# Tuning an antibody Fv against a Streptomyces acyl carrier protein

The starting design is an antibody Fv that sits on a mostly helical face of an acyl carrier protein from an unclassified Streptomyces.

Target: MWDERFEYVLRGSLPYPDVDVEFRTDTDLRDLGLDSLGVVDLLAELEKIYRVNCMDLVLDAENLTRVGDLWQVVRRSREKQRDAAA

Starting design: VH: QVQLQQSGPELVRPGASVKISCKASGYTSTEIEFNWVKQRPGQGLEWIGWIFLDDGLTKYNEKFKGKATLTVDKSSSTAFMQLSSLTSEDSAVYFCATSFVGTMDYWGQGTTVTVSS VL: DIVMTQAAFSNPVTLGTSASISCRSSKSLLYRSGKIFLYWYLQRPGQSPQLLIYRASNRFSGVPDRFSGSGSGTDFALRISRVEAEDVGVYYCGQNLEDPYTFGTGTKLELK

Folding the sequences together gives this model.
């Protein structure tokens, strides 16, 4: 579903990196060791890498607890940005 | 294995246009950002702009607006750059590059454009 | 635009010794995520640039461990231990913190 860049950024943001950890859509971000500040920092990096602004969708999102939720915020932010530029 | 293959050298007249290509292979996804970079003989590197393969969203360096036009063909994983109204200042090697951990992580071999007077 | 400043030539070095190449940015490259958006590239004669170091200090895949990057904020260095003949070329620093992306003018590594 997501690409290698997403996984690379996510692994680089973990407090205790483990190259053998397999990420699933339902993987809980807290189980990876990310607290609220860690998720904010991760989102900031993803915004930079994917050239998006996620803030509006983060404010609308009810749960950013899973890896899949994070990826969907990035994807929807790109779609929103593309639509505004058209 | 990520590879970028650019189209061959171009010899063109002043005032003409040229379109060069960059084909990406070895990706498993269409989340590919292509960057274009200019290098004049004996000079450094200038960023021209980027384009996303999956939706065509672009950003240009203001210096190249009106000169360069970036497009993509998603089905062939190919990016294109058209240079218009060519002058001797446009004679350069043009590189494409794709992002992985940054923006210009894998580079094509370069395409030499020569504008003859 | 963020200006990236490099000297045109390194101090000449003997094969097997170390070299250091400096880069200075006109603005801090520290992003709010805590990451520094500074990159090092090598362009060997007649070749395309290749990425060596990303985010100031991380070696890209396949880059020998004799290459290391350091620095903070606005002052950065690329260090090459045990310089080899294949290390000859022009080294560029670059930033992608802000558009337009910009590069230094390049530093040519010279051997004695």
């Amino acid at each position: 579903m997501w690409d290698e860049r997403f996984e690379y950024v996510l692994r680089g943001s973990l407090p205790y990196p483990d190259v053998d950890v397999e990420f699933r859509t339902d993987t809980d971000l807290r189980d990876l060791g990310l607290d609220s500040l860690g998720v904010v920092d991760l989102l900031a990096e993803l915004e930079k890498i994917y050239r998006v602004n996620c803030m509006d969708l983060v404010l609308d999102a009810e749960n950013l607890t899973r890896v899949g939720d994070l990826w969907q915020v990035v994807r929807r932010s790109r779609e929103k940005q593309r639509d505004a530029a058209a | 294995q990520v590879q970028l293959q650019q189209s061959g050298p171009e010899l063109v007249r002043p005032g003409a246009s040229v379109k060069i290509s960059c084909k990406a292979s070895g990706y498993t996804s269409t989340e590919i950002e292509f960057n274009w970079v200019k290098q004049r003989p004996g000079q450094g590197l200038e960023w021209i702009g980027w384009i996303f393969l999956d939706d065509g969203l672009t950003k240009y360096n203001e210096k190249f607006k009106g000169k360069a036009t970036l497009t993509v063909d998603k089905s062939s994983s190919t990016a294109f750059m058209q240079l218009s109204s060519l002058t001797s200042e446009d004679s350069a090697v043009y590189f494409c590059a794709t992002s992985f951990v940054g923006t210009m992580d894998y580079w094509g071999q370069g395409t030499t454009v020569t504008v003859s007077s | 635009d963020i200006v990236m400043t490099q000297a045109a030539f390194s101090n000449p070095v003997t094969l097997g010794t170390s070299a250091s190449i400096s880069c200075r940015s006109s603005k801090s490259l520290l992003y709010r995520s805590g990451k520094i958006f500074l990159y090092w590239y090598l362009q060997r004669p007649g070749q395309s640039p290749q990425l060596l170091i990303y985010r100031a200090s991380n070696r890209f895949s396949g880059v020998p461990d004799r290459f290391s990057g350091s620095g903070s904020g606005t002052d950065f260095a690329l260090r090459i231990s045990r310089v080899e003949a294949e290390d000859v070329g022009v080294y560029y620093c670059g930033q992608n913190l802000e558009d337009p992306y910009t590069f230094g003018t390049g530093t040519k590594l010279e051997l004695k």

Numbering runs sequentially along each chain, and antibody residues are labelled heavy or light. Heavy CDR-H3 lies against target E4, R5 and Y8, while heavy E33, W50 and F52 gather around target R51. Light CDR-L1 covers the target helix from A44 to K48.

All structures and binding effects here are a model's best guesses, not measurements. Each mutant is compared with the baseline, the best design so far.

## 1. Light D99R

In silico, light D99R should sharply lower affinity for the target. The original aspartate, in CDR-L3, only grazes target R51, and the mutant cannot be placed reliably on the target. Repulsion between the two arginines is a plausible cause. The baseline stays.

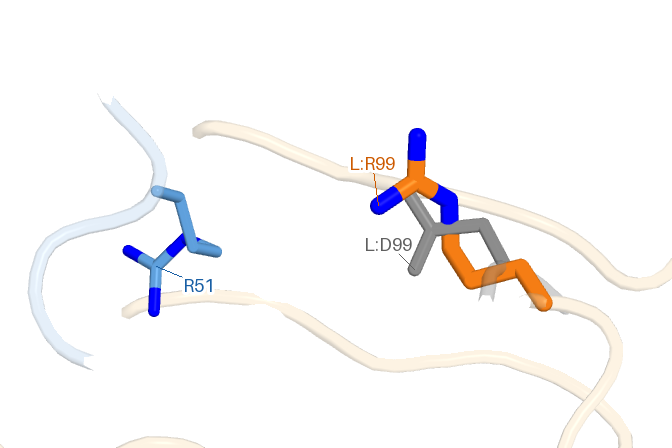
Light D99R near target R51, with the old side chain gray, the new one orange and the target's residues blue. Throughout, dashed lines are the polar contacts of just the one model drawn; some don't hold up in repeat predictions, and the text doesn't count them.

## 2. Heavy S29N and light R32S

The variant with heavy S29N and light R32S is set against the baseline, and its predicted binding is indistinguishable. Heavy S29, in CDR-H1, only brushes target D3, whereas asparagine hydrogen-bonds to target E4. In CDR-L1, serine gives up the arginine's salt bridge to target E47 and most contact with target A44. The changes may cancel, or both may matter little. Neither is kept.

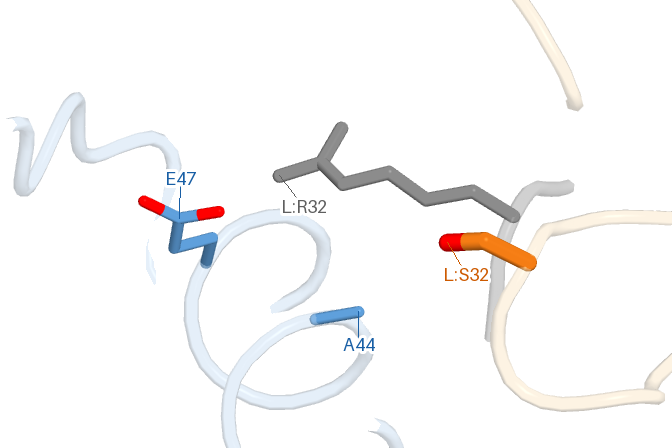
Light R32S beside target A44 and E47.

## 3. Heavy T28V and light R32L

Once heavy T28V and light R32L are introduced, the antibody is expected to bind neither more tightly nor more weakly. Valine lacks the hydroxyl of heavy T28, and this CDR-H1 hydrogen bond to target E4 disappears. Light L32 still rests on target A44 but cannot pair with target E47. Both polar links look dispensable, and the baseline is unchanged.

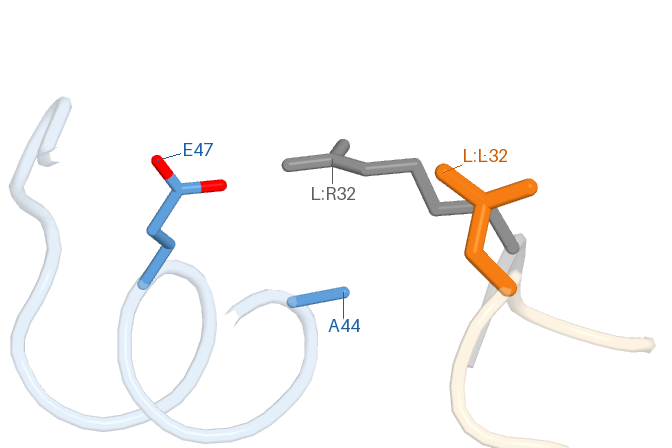
Light R32L beside target A44 and E47.

## 4. Heavy F100Y and light E98Y

Predicted binding after heavy F100Y and light E98Y is worse than that of the baseline. Heavy F100, in CDR-H3, nestles against target E4, R5 and Y8, while light E98, in CDR-L3, hardly reaches target K48. An added hydroxyl may fit poorly at the phenylalanine's site, but the mutant's placement is uncertain and either mutation could be responsible. Both are dropped.

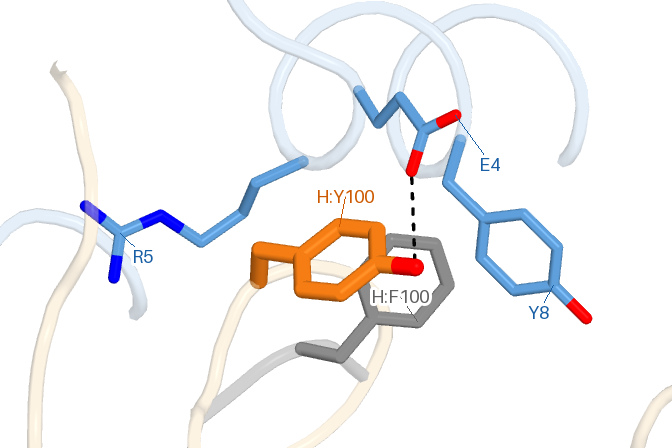
Heavy F100Y with target E4, R5 and Y8.

## 5. Heavy T103I

In silico, heavy T103I should greatly raise affinity. This CDR-H3 residue goes from grazing target R51 to grazing target Y8, so its own contacts do not explain the gain. Nearby, heavy V101 adds packing against target R5 and I49, while heavy S99 and light Y54 lose hydrogen bonds to target R5 and Y8, respectively. The more hydrophobic isoleucine may help by reseating the loop. This mutant becomes the baseline.

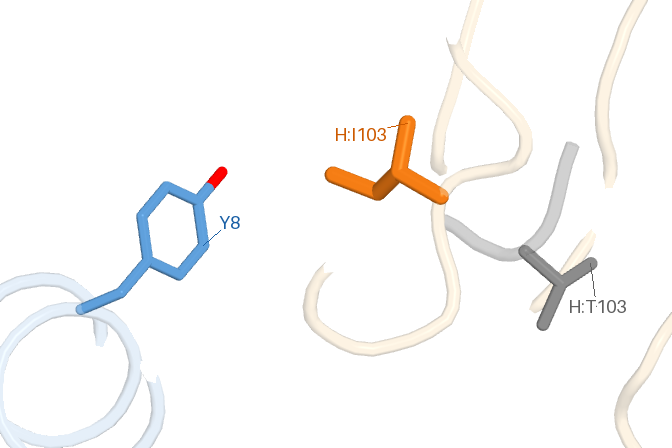
Heavy T103I near target Y8, with the old binder laid onto the new pose.

## 6. Heavy E31T and light F37E

Set against the baseline, the variant with heavy E31T and light F37E shows superior predicted binding. In CDR-H1, threonine removes a negative charge beside target D3 and E4 and packs against both, as well as target R5. In CDR-L1, light E37 keeps the phenylalanine's contact with target K48 and adds a salt bridge to it, although it also approaches the like-charged target E45. Better charge matching at either site could explain the gain. Both mutations are carried forward.

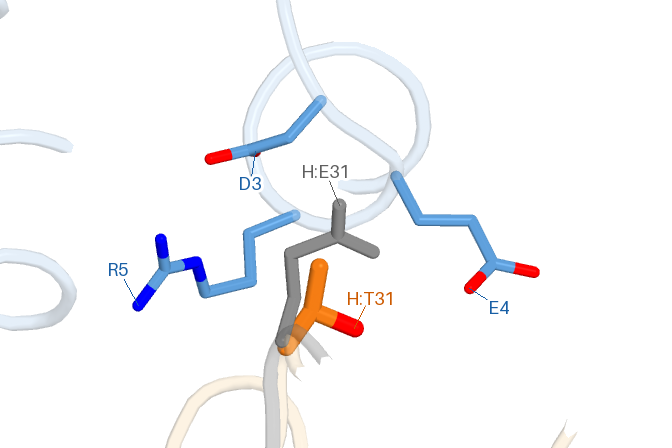
Heavy E31T with target D3, E4 and R5.

## 7. Heavy V101A and light Y101D

Once heavy V101A and light Y101D are introduced, the antibody becomes a weaker binder in the model. In CDR-H3, alanine still touches target Y8 and I49 but no longer reaches target R5. In CDR-L3, aspartate loses the tyrosine's hydrogen bond to target R51, despite its complementary charge. Light-chain salt bridges to target E45 and K48 also vanish. Either new side chain may be too short, and neither is kept.

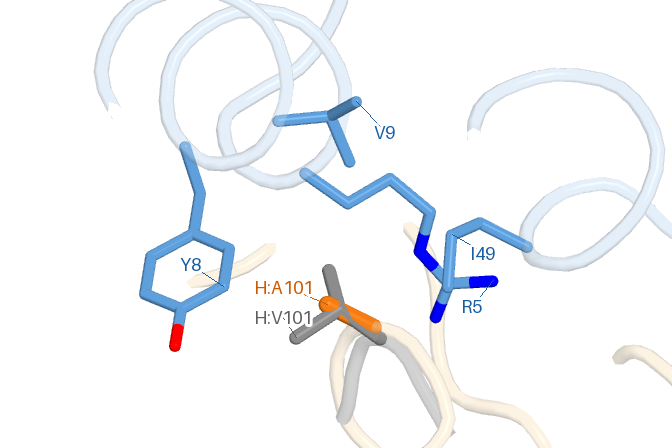
Heavy V101A among target R5, Y8, V9 and I49.

## 8. Light S33I and light E37S

Computed binding after light S33I and light E37S is far worse than that of the baseline. Light S33 tucks against target A44 and hydrogen-bonds to target E45, while light E37 pairs with target K48. Neither replacement holds a lasting contact, so CDR-L1 probably loses much of its grip on this helix. The two effects cannot be separated, and the baseline stands.

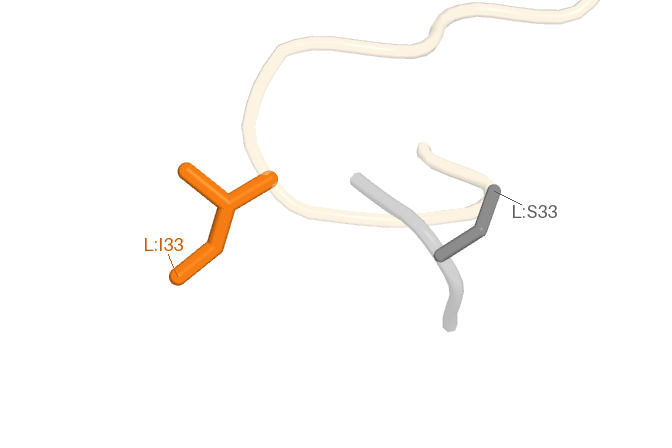
Light S33I, with the old binder laid onto the new pose and no target residue close enough to draw.

## 9. Heavy F100Y and light Y31E

In silico, heavy F100Y with light Y31E should greatly lower affinity. In the baseline, light Y31 of CDR-L1 lies across target A44 and K48 and hydrogen-bonds to the backbone of the former. Glutamate removes that ring and could bring negative charge near target E45 and E47. However, no dependable pose emerges, and heavy F100Y may also disturb packing around target Y8. Both are discarded.

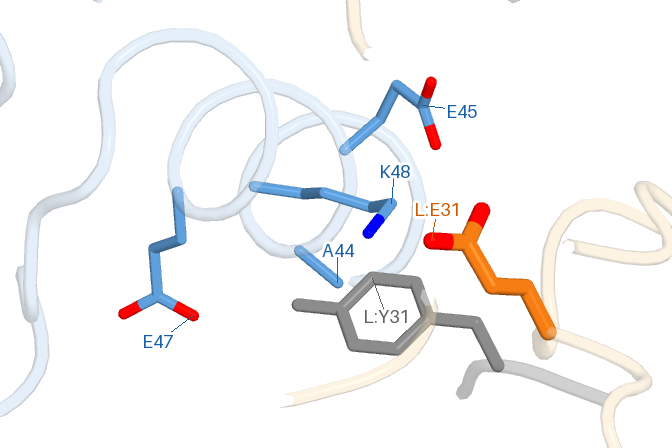
Light Y31E with target A44, E45, E47 and K48.

## 10. Heavy F52Y and light D99N

The variant with heavy F52Y and light D99N is compared with the baseline, and its modelled binding is inferior. In CDR-H2, tyrosine stays against target R51 and gains a hydrogen bond to the backbone of target I49, but loses the phenylalanine's packing with target R78. Light D99 by now forms a salt bridge with target R51, which neutral asparagine cannot keep. Salt bridges to target R5 and K48 also go. The losses seem to outweigh the new bond, and the baseline stays.

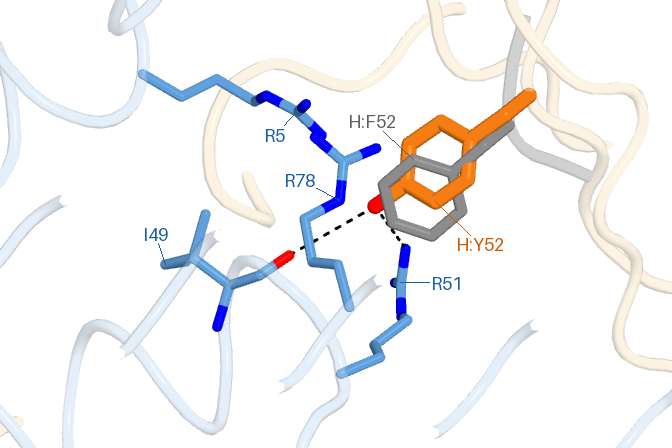
Heavy F52Y with target R5, I49, R51 and R78.

## 11. Heavy V101L and light D99E

With heavy V101L and light D99E in place, the antibody is predicted to be neither a tighter nor a weaker binder. Both preserve the existing chemistry: leucine covers target R5, Y8 and I49 as valine does, and glutamate maintains the salt bridge to target R51. Light E37 loses its salt bridge to target K48, suggesting that this link is not essential. Neither mutation is adopted.

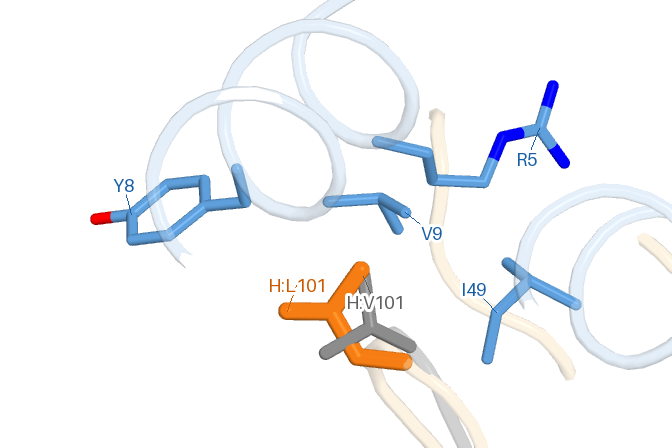
Heavy V101L among target R5, Y8, V9 and I49.

## 12. Heavy F52Q and heavy D55T

Predicted binding after heavy F52Q and heavy D55T is better than that of the baseline. Both CDR-H2 residues loosen their contacts. Glutamine only skims target R51 and R78, where phenylalanine packs, and threonine gives up a salt bridge to target R78. Elsewhere, heavy T31 gains a hydrogen bond to target E4, and light D99 loses its salt bridge to target R51. These contacts do not readily explain the improvement. Both mutations join the baseline.

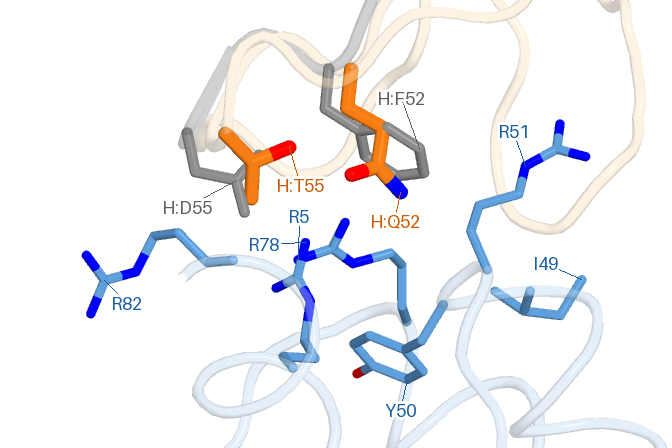
Heavy F52Q and D55T with target R5, I49, Y50, R51, R78 and R82.

## 13. Heavy Q52Y

In silico, heavy Q52Y should lower affinity. Tyrosine replaces glancing contacts with packing against target R51 and hydrogen bonds to it and to the backbone of target I49. Meanwhile, heavy D54 comes close to the like-charged target D3. That repulsion, or the cost of accommodating the ring, may outweigh the added bonds. Glutamine stays.

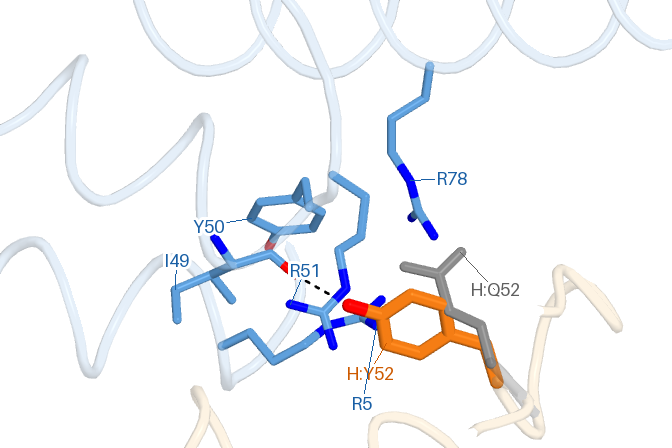
Heavy Q52Y with target R5, I49, Y50, R51 and R78.

## 14. Light R32I

The light R32I variant is set against the baseline, and its computed binding is indistinguishable. Isoleucine gives up the salt bridge to target E47 and only brushes target D41 and A44. This agrees with the serine and leucine mutants: perhaps the bridge repays little more than the cost of stripping water from its charges. The baseline keeps arginine.

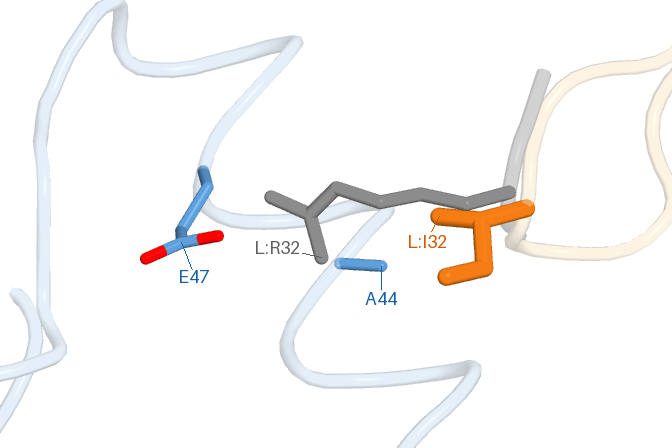
Light R32I beside target A44 and E47.

## 15. Light S33Y

Once light S33Y is introduced, the antibody is expected to become a weaker binder. Tyrosine trades the serine's hydrogen bond to target E45 for bonds to target S13 and the backbone of target D41 and L42. Meanwhile, light Y31 loses its hold on target A44, and light R32 parts from target E47. The larger side chain probably displaces CDR-L1, a reading that also fits the isoleucine mutant. Serine stays.

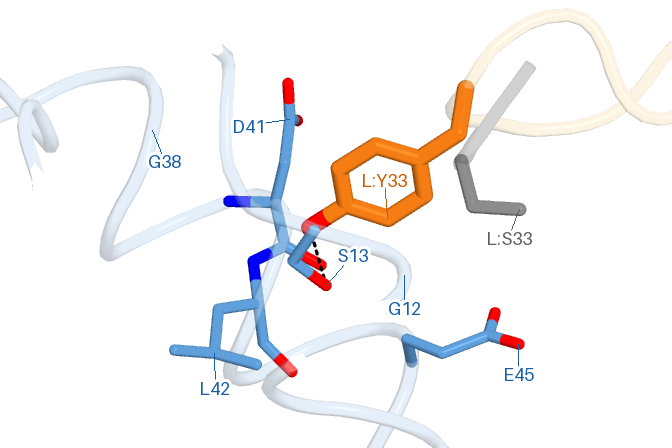
Light S33Y with target G12, S13, G38, D41, L42 and E45, the old binder laid onto the new pose.

## What this target asks of a binder

The best design is mutant 12, which carries heavy E31T, F52Q, D55T and T103I with light F37E. It is predicted to bind far better than the starting design, and its interface is modelled with confidence.

Final design: VH: QVQLQQSGPELVRPGASVKISCKASGYTSTTIEFNWVKQRPGQGLEWIGWIQLDTGLTKYNEKFKGKATLTVDKSSSTAFMQLSSLTSEDSAVYFCATSFVGIMDYWGQGTTVTVSS VL: DIVMTQAAFSNPVTLGTSASISCRSSKSLLYRSGKIELYWYLQRPGQSPQLLIYRASNRFSGVPDRFSGSGSGTDFALRISRVEAEDVGVYYCGQNLEDPYTFGTGTKLELK

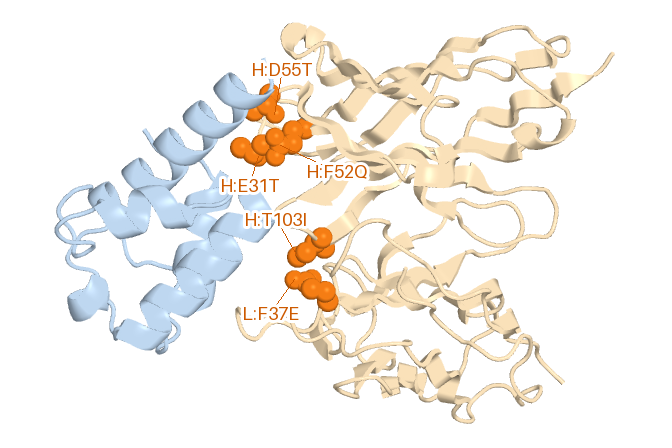
The final complex, with the target pale blue, the binder pale orange and side chains that differ from the start as orange spheres.

The predictions favor a hydrophobic CDR-H3 against target R5, Y8 and I49, with phenylalanine at heavy 100 and valine or leucine at heavy 101. Isoleucine at heavy 103 gives the clearest single gain despite little direct contact.

Around this patch, they favor neutral heavy T31 beside target D3 and E4 together with acidic light E37 beside target K48. Polar heavy Q52 and T55 are likewise supported only as a pair. Light Y31 and a small, polar light S33 hold the helix at target A44 and E45, while light 32 tolerates varied side chains. Heavy E33, heavy W50 and light Y101 engage target R51, and heavy D54 pairs with target R5 and R78, though none of these is tested alone.

The predictions argue against arginine at light 99, bulk at light 33 and tyrosine at heavy 52, even where a larger residue adds hydrogen bonds. Paired mutations also cast doubt on tyrosine at heavy 100, on shortening heavy V101, and on replacing light Y31 or Y101 with an acid.